Designing a nanobody against Hfq

The site on Hfq, an RNA-binding protein from Microvirga, mixes greasy side chains with polar groups along a helix and a nearby strand and loop. A binder has to cover the first kind without leaving the second short of hydrogen bonds. All structures and binding effects here come from computation, not experiment.

Target: MSAQSPATIQDVFLKHLRDNKLDVTMFLVNGIKLQGQVRQFVDFTVLLVQGSGTQVVYKHAISAINPAEPI

Starting nanobody: QVQLQESGGGLVQAGGSLRLSCAASGRTGSIKAEGWFRQAPGTEREFVAAIFRRRGPAYYADSVKGRFTISIDKAKNTVYLQMNSLKPEDTAVYYCAALTLTRNGLTVSYWGQGTQVTVSS

Structure prediction before any mutation:
Amino acid sequence: MSAQSPATIQDVFLKHLRDNKLDVTMFLVNGIKLQGQVRQFVDFTVLLVQGSGTQVVYKHAISAINPAEPI
Amino acid sequence: QVQLQESGGGLVQAGGSLRLSCAASGRTGSIKAEGWFRQAPGTEREFVAAIFRRRGPAYYADSVKGRFTISIDKAKNTVYLQMNSLKPEDTAVYYCAALTLTRNGLTVSYWGQGTQVTVSS
């Protein structure tokens, strides 16, 4: 996070995804695609859940996040 | 394209209130969220508030929570920022922003020209 407001545009996007429990496809820089919902995120990580599965993803490993539905 | 025009800025005493307006015109169908940013001299532009057109809730910087309220009138394509309990540190140029979803995520695709808010002690 920059030294600016803690509510940056990308944090606003993540909060929106989390708060509305939107399904997403998360594209990683190594070419892997993950599917799930954003449960939580902190300084360096995003917690992605799919069914009973949980995965911690480092923010620097994320290339893109595509919502399944219009936001 | 989209044009954004702010209004409602001015000079106000500490403790006072102002309501900013931002009218959007042009091809606004791609806009997912609208928001406000501000910039004081010698600082970086900082996030103030945003609201998504489709669903809530609104989002606020910690420094303005409880004092500022963002709202939208979809029929008029206008977003508002109600600023209450103003403090001298709220003095800044306030910019309206329209946010779109690109392959790189949520981004500010359009900026207004800014409106000055000055809060005197």

Numbering runs sequentially along each chain. Replacements are always in the binder, and each step modifies the incumbent, the best design so far.

What happens with A to S at position 50, G to A at 56 and Y to F at 59? The design is much less likely to bind, by the model, and has no reliable pose. Phenylalanine lacks the hydroxyl that lets Y59 hydrogen-bond to the target's D19 and H16 backbone, though the other CDR2 replacements may share the blame.

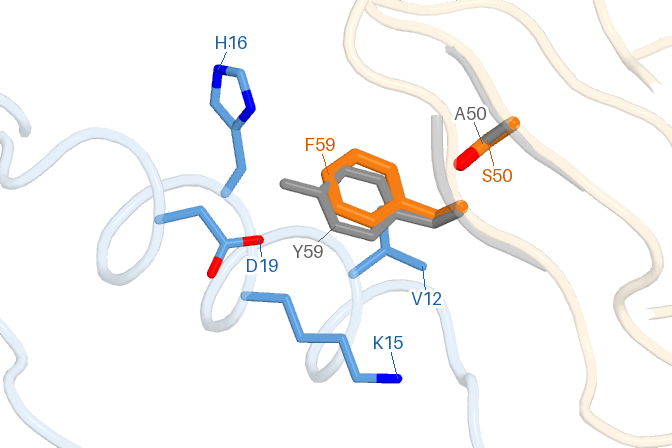
Y to F at 59 and A to S at 50 near target V12, K15, H16 and D19, with old side chains gray, new ones orange and the target blue. The close-ups each come from a single predicted structure, whose polar contacts are dashed; only those that persist from model to model count as bonds in the text.

What about R to K at 55, G to S at 56 and L to K at 106? The set is predicted to be neutral, so the incumbent stays. The pose shifts: positions 55 and 56 release the target's N20, position 106 leaves I9 and F13, and Y59 loses its hydrogen bonds. New packing by framework F37 and F47 on target P6, A7 and T8 may compensate.

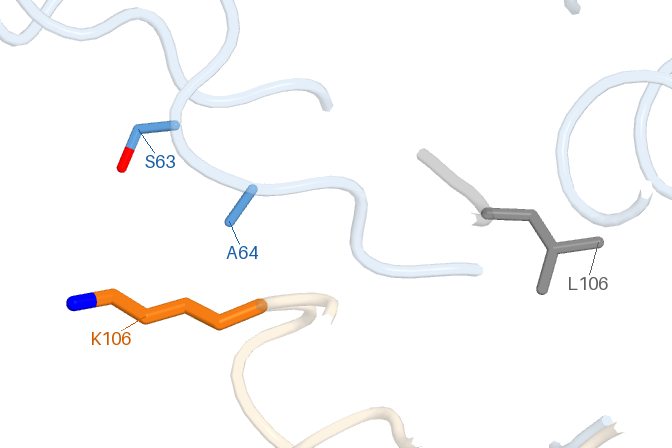
L to K at 106, with target S63 and A64.

How does K to V at 32 fare? It is predicted to be beneficial and is carried forward. This CDR1 position touches the target's I71 before and after, and a compact, uncharged side chain probably suits that greasy partner better.

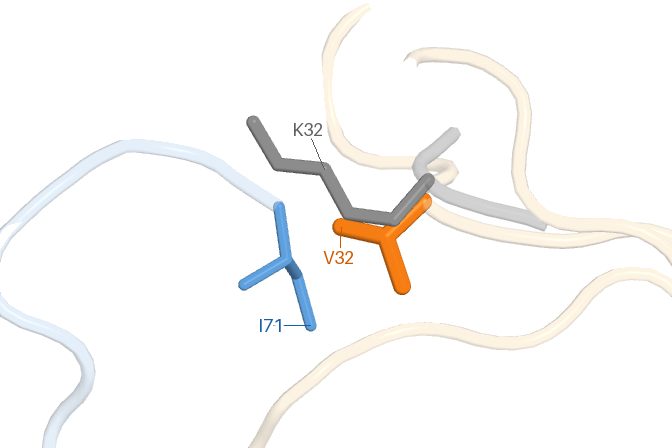
K to V at 32, with target I71.

And A to T at 58? The prediction is strongly deleterious. Neither residue holds a target contact, but nearby R55 and G56 lose their links to the target's N20 and P70. The branched threonine may distort CDR2.

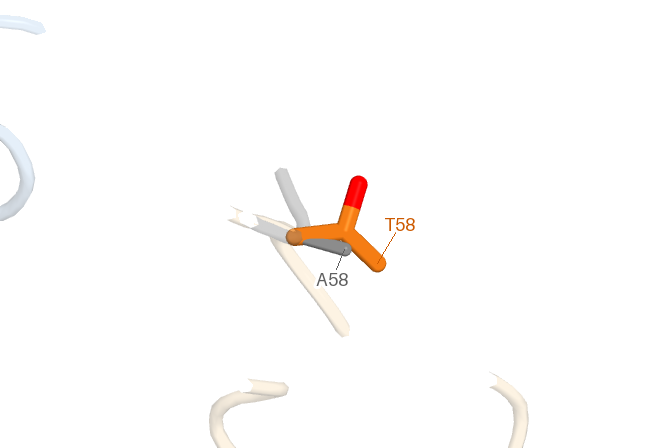
A to T at 58, with no target residue close enough to draw.

What follows from R to W at 54, R to M at 55 and L to H at 106? Binding becomes far less likely, by the model, and no dependable pose emerges. Methionine cannot copy R55's hydrogen bond to the target's P70 backbone, and histidine is a more polar partner for I9 and F13. These effects cannot be separated from that of W54.

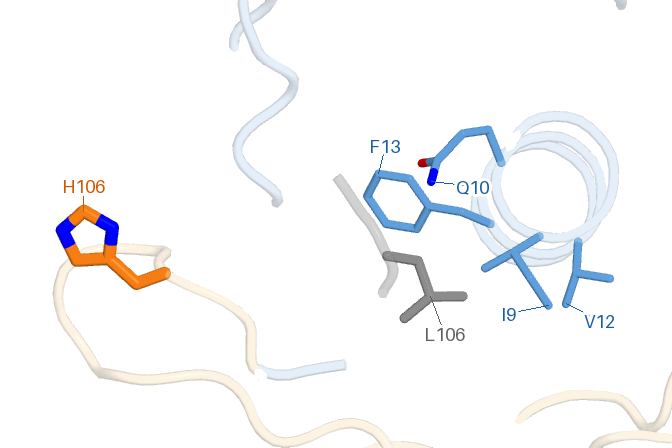
L to H at 106, with target I9, Q10, V12 and F13.

What does R to A at 103 do? It is predicted to be strongly deleterious. This CDR3 arginine only grazes the target's S63 and A64, and alanine makes no lasting contact. The binder's L101 trades P67 for I71, but such small changes do not explain the drop.

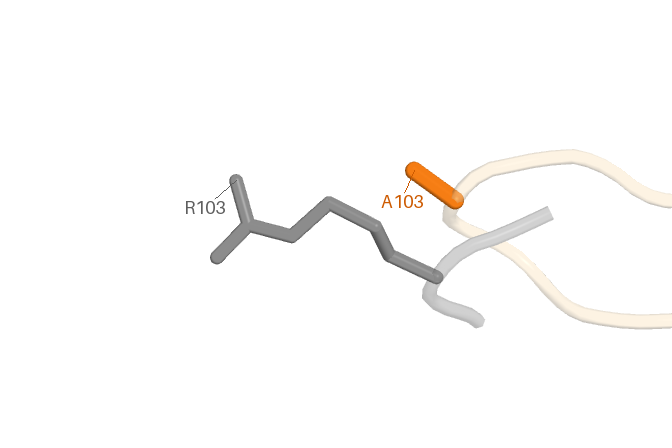
R to A at 103, with no target residue close enough to draw.

How about V to F at 32? The model makes this design much less likely to bind and cannot place it with confidence. The ring may be too bulky for the space valine occupies beside the target's I71.

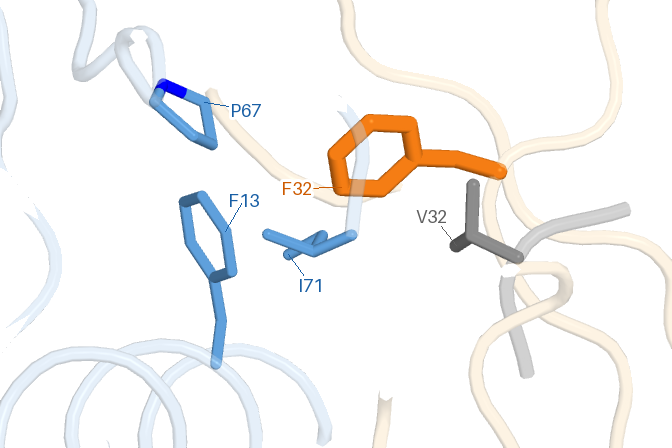
V to F at 32, with target F13, P67 and I71.

What comes of V to P at 32, R to D at 103 and N to G at 104? Together they are predicted to be beneficial, and all three enter the incumbent. P32 still rests on the target's I71, and D103 brushes S63. Where N104 merely skimmed Q10, G104 forms a backbone-to-backbone hydrogen bond with I65. Glycine's flexibility may let CDR3 meet this strand, though no replacement can be credited alone.

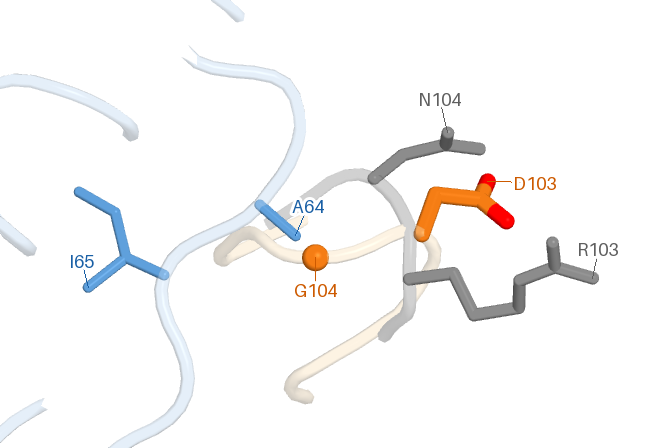
N to G at 104 and R to D at 103, with target A64 and I65.

What of Y to V at 59, G to Y at 105 and L to F at 106? The trio is predicted to be severely deleterious, leaving the pose uncertain. Valine has neither Y59's hydroxyl nor its reach across the target's V12, K15 and H16. The two new rings might also crowd I9 and F13.

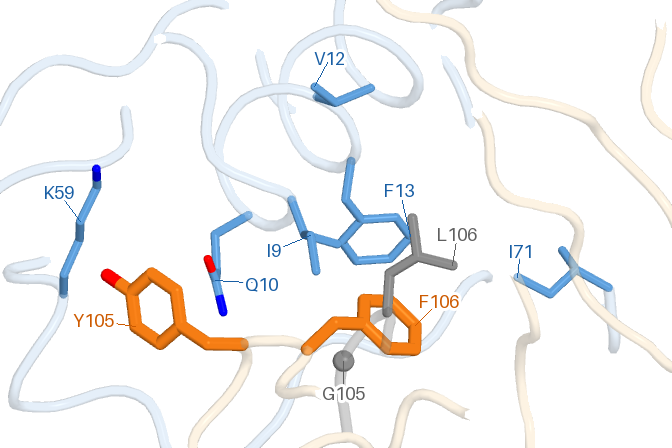
L to F at 106 and G to Y at 105, with target I9, Q10, V12, F13, K59 and I71.

How do R to I at 55, G to L at 104 and V to I at 108 turn out? By the model, binding is far less likely. In the incumbent, R55 forms a salt bridge with the target's E69 and a hydrogen bond to P70; isoleucine keeps only the packing on N20. L104 loses the bond to I65, and the binder's R54 and G56 also let go. I108 gains contact with the target's I9, apparently too little to compensate.

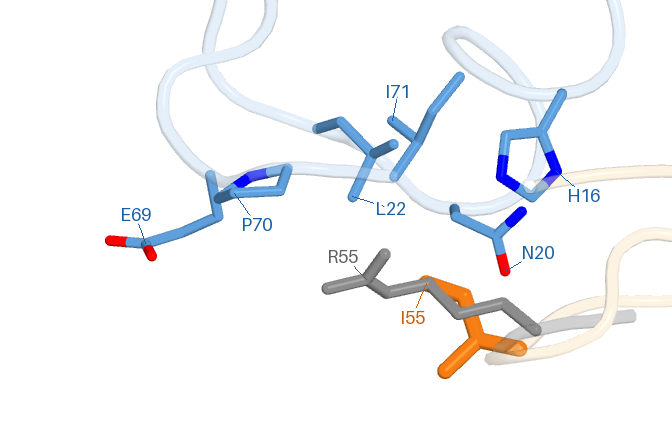
R to I at 55, with target H16, N20, L22, E69, P70 and I71.

What is the effect of G to F at 56? It is strongly deleterious in the prediction. The backbone bond to the target's N20 disappears, the ring finds no stable partner, and the binder's Y59 loses D19 and the H16 backbone, bonding to H16's side chain instead. This turn probably accommodates a large residue poorly.

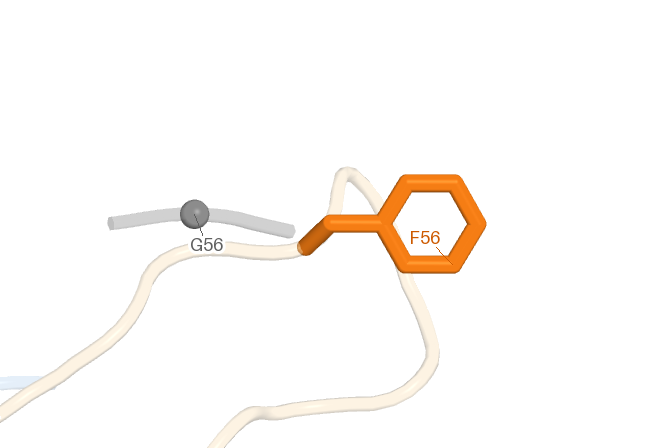
G to F at 56, with no target residue close enough to draw.

And F to N at 52? The variant is much less likely to bind, by the model, with no convincing pose. F52 spans the target's V12, H16 and I71, and a small polar amide presumably cannot cover that largely nonpolar patch.

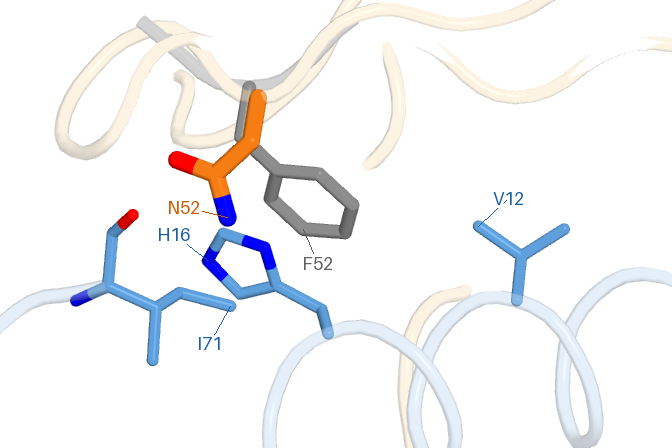
F to N at 52, with target V12, H16 and I71.

What happens with G to R at 105? The design is more likely to bind, by the model, and becomes the incumbent. Glycine only brushed the target's F13, whereas arginine lies against Q10. No salt bridge appears, so added packing is the likelier explanation.

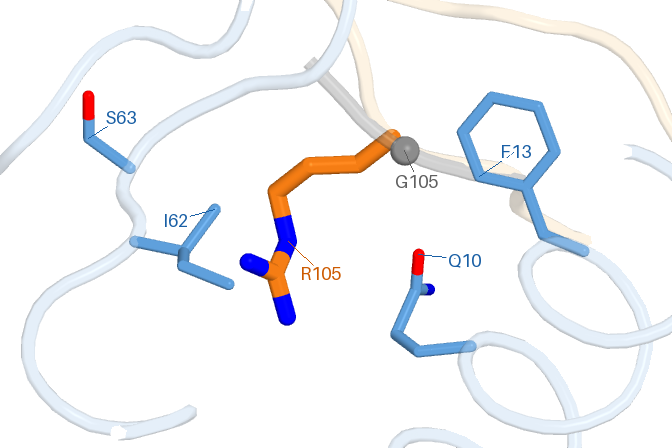
G to R at 105, with target Q10, F13, I62 and S63.

How does T to E at 107 compare? It is predicted to be neutral and is not kept. Both residues just graze the target's I9, suggesting that the new charge stays at the interface's edge.

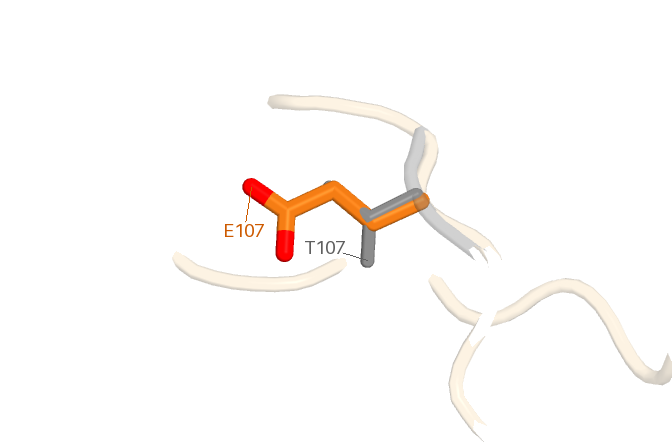
T to E at 107, with no target residue close enough to draw.

What about R to L at 54? The predicted effect is neutral, so arginine stays. Leucine packs on the target's P70 and I71 as arginine did, although the binder's R105 slips off Q10. Position 54 seems to contribute through its hydrocarbon portion more than its charge.

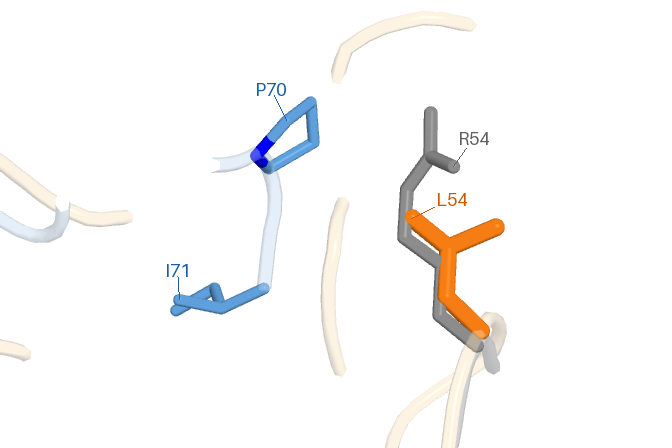
R to L at 54, with target P70 and I71.

What results from F to V at 52, R to K at 55 and G to L at 104? The combination is predicted to be highly deleterious and yields no trustworthy pose. It shrinks the residue covering the target's V12, H16 and I71, alters the partner of E69, and removes the glycine bonded to I65. Any of these could be responsible.

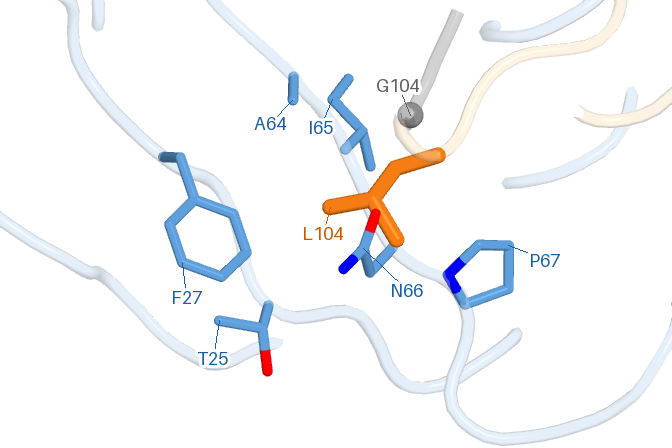
G to L at 104, with target T25, F27, A64, I65, N66 and P67.

The best design carries P32, D103, G104 and R105. By the model, it is far more likely to bind than the starting nanobody, and its interface is confidently placed.

Its sequence: QVQLQESGGGLVQAGGSLRLSCAASGRTGSIPAEGWFRQAPGTEREFVAAIFRRRGPAYYADSVKGRFTISIDKAKNTVYLQMNSLKPEDTAVYYCAALTLTDGRLTVSYWGQGTQVTVSS

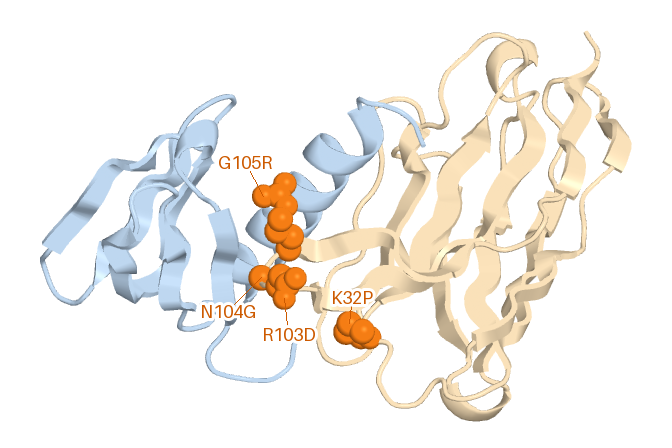
The final complex, with the target pale blue, the binder pale orange and side chains that differ from the start as orange spheres.

So what does this target want? The predictions favor nonpolar cover for its helix and tail: binder F52 over V12, H16 and I71, a compact residue at 32 against I71, and L101 and L106 around F13. Framework F37 and F47 add packing on I9 and V12, though neither was varied. Position 54 accepts arginine or leucine.

Around that core, the favored design has Y59 bonding to the target's D19 and H16, R55 to E69 and P70, and the backbones of G56 and G104 to N20 and I65, while R105 packs on Q10. Only grouped replacements test positions 55, 59, 104 and 106, so their individual importance is less certain. The predictions argue against a bulky ring at 32 or 56, a small polar residue at 52, threonine at 58 and, at least as a lone replacement, alanine at 103.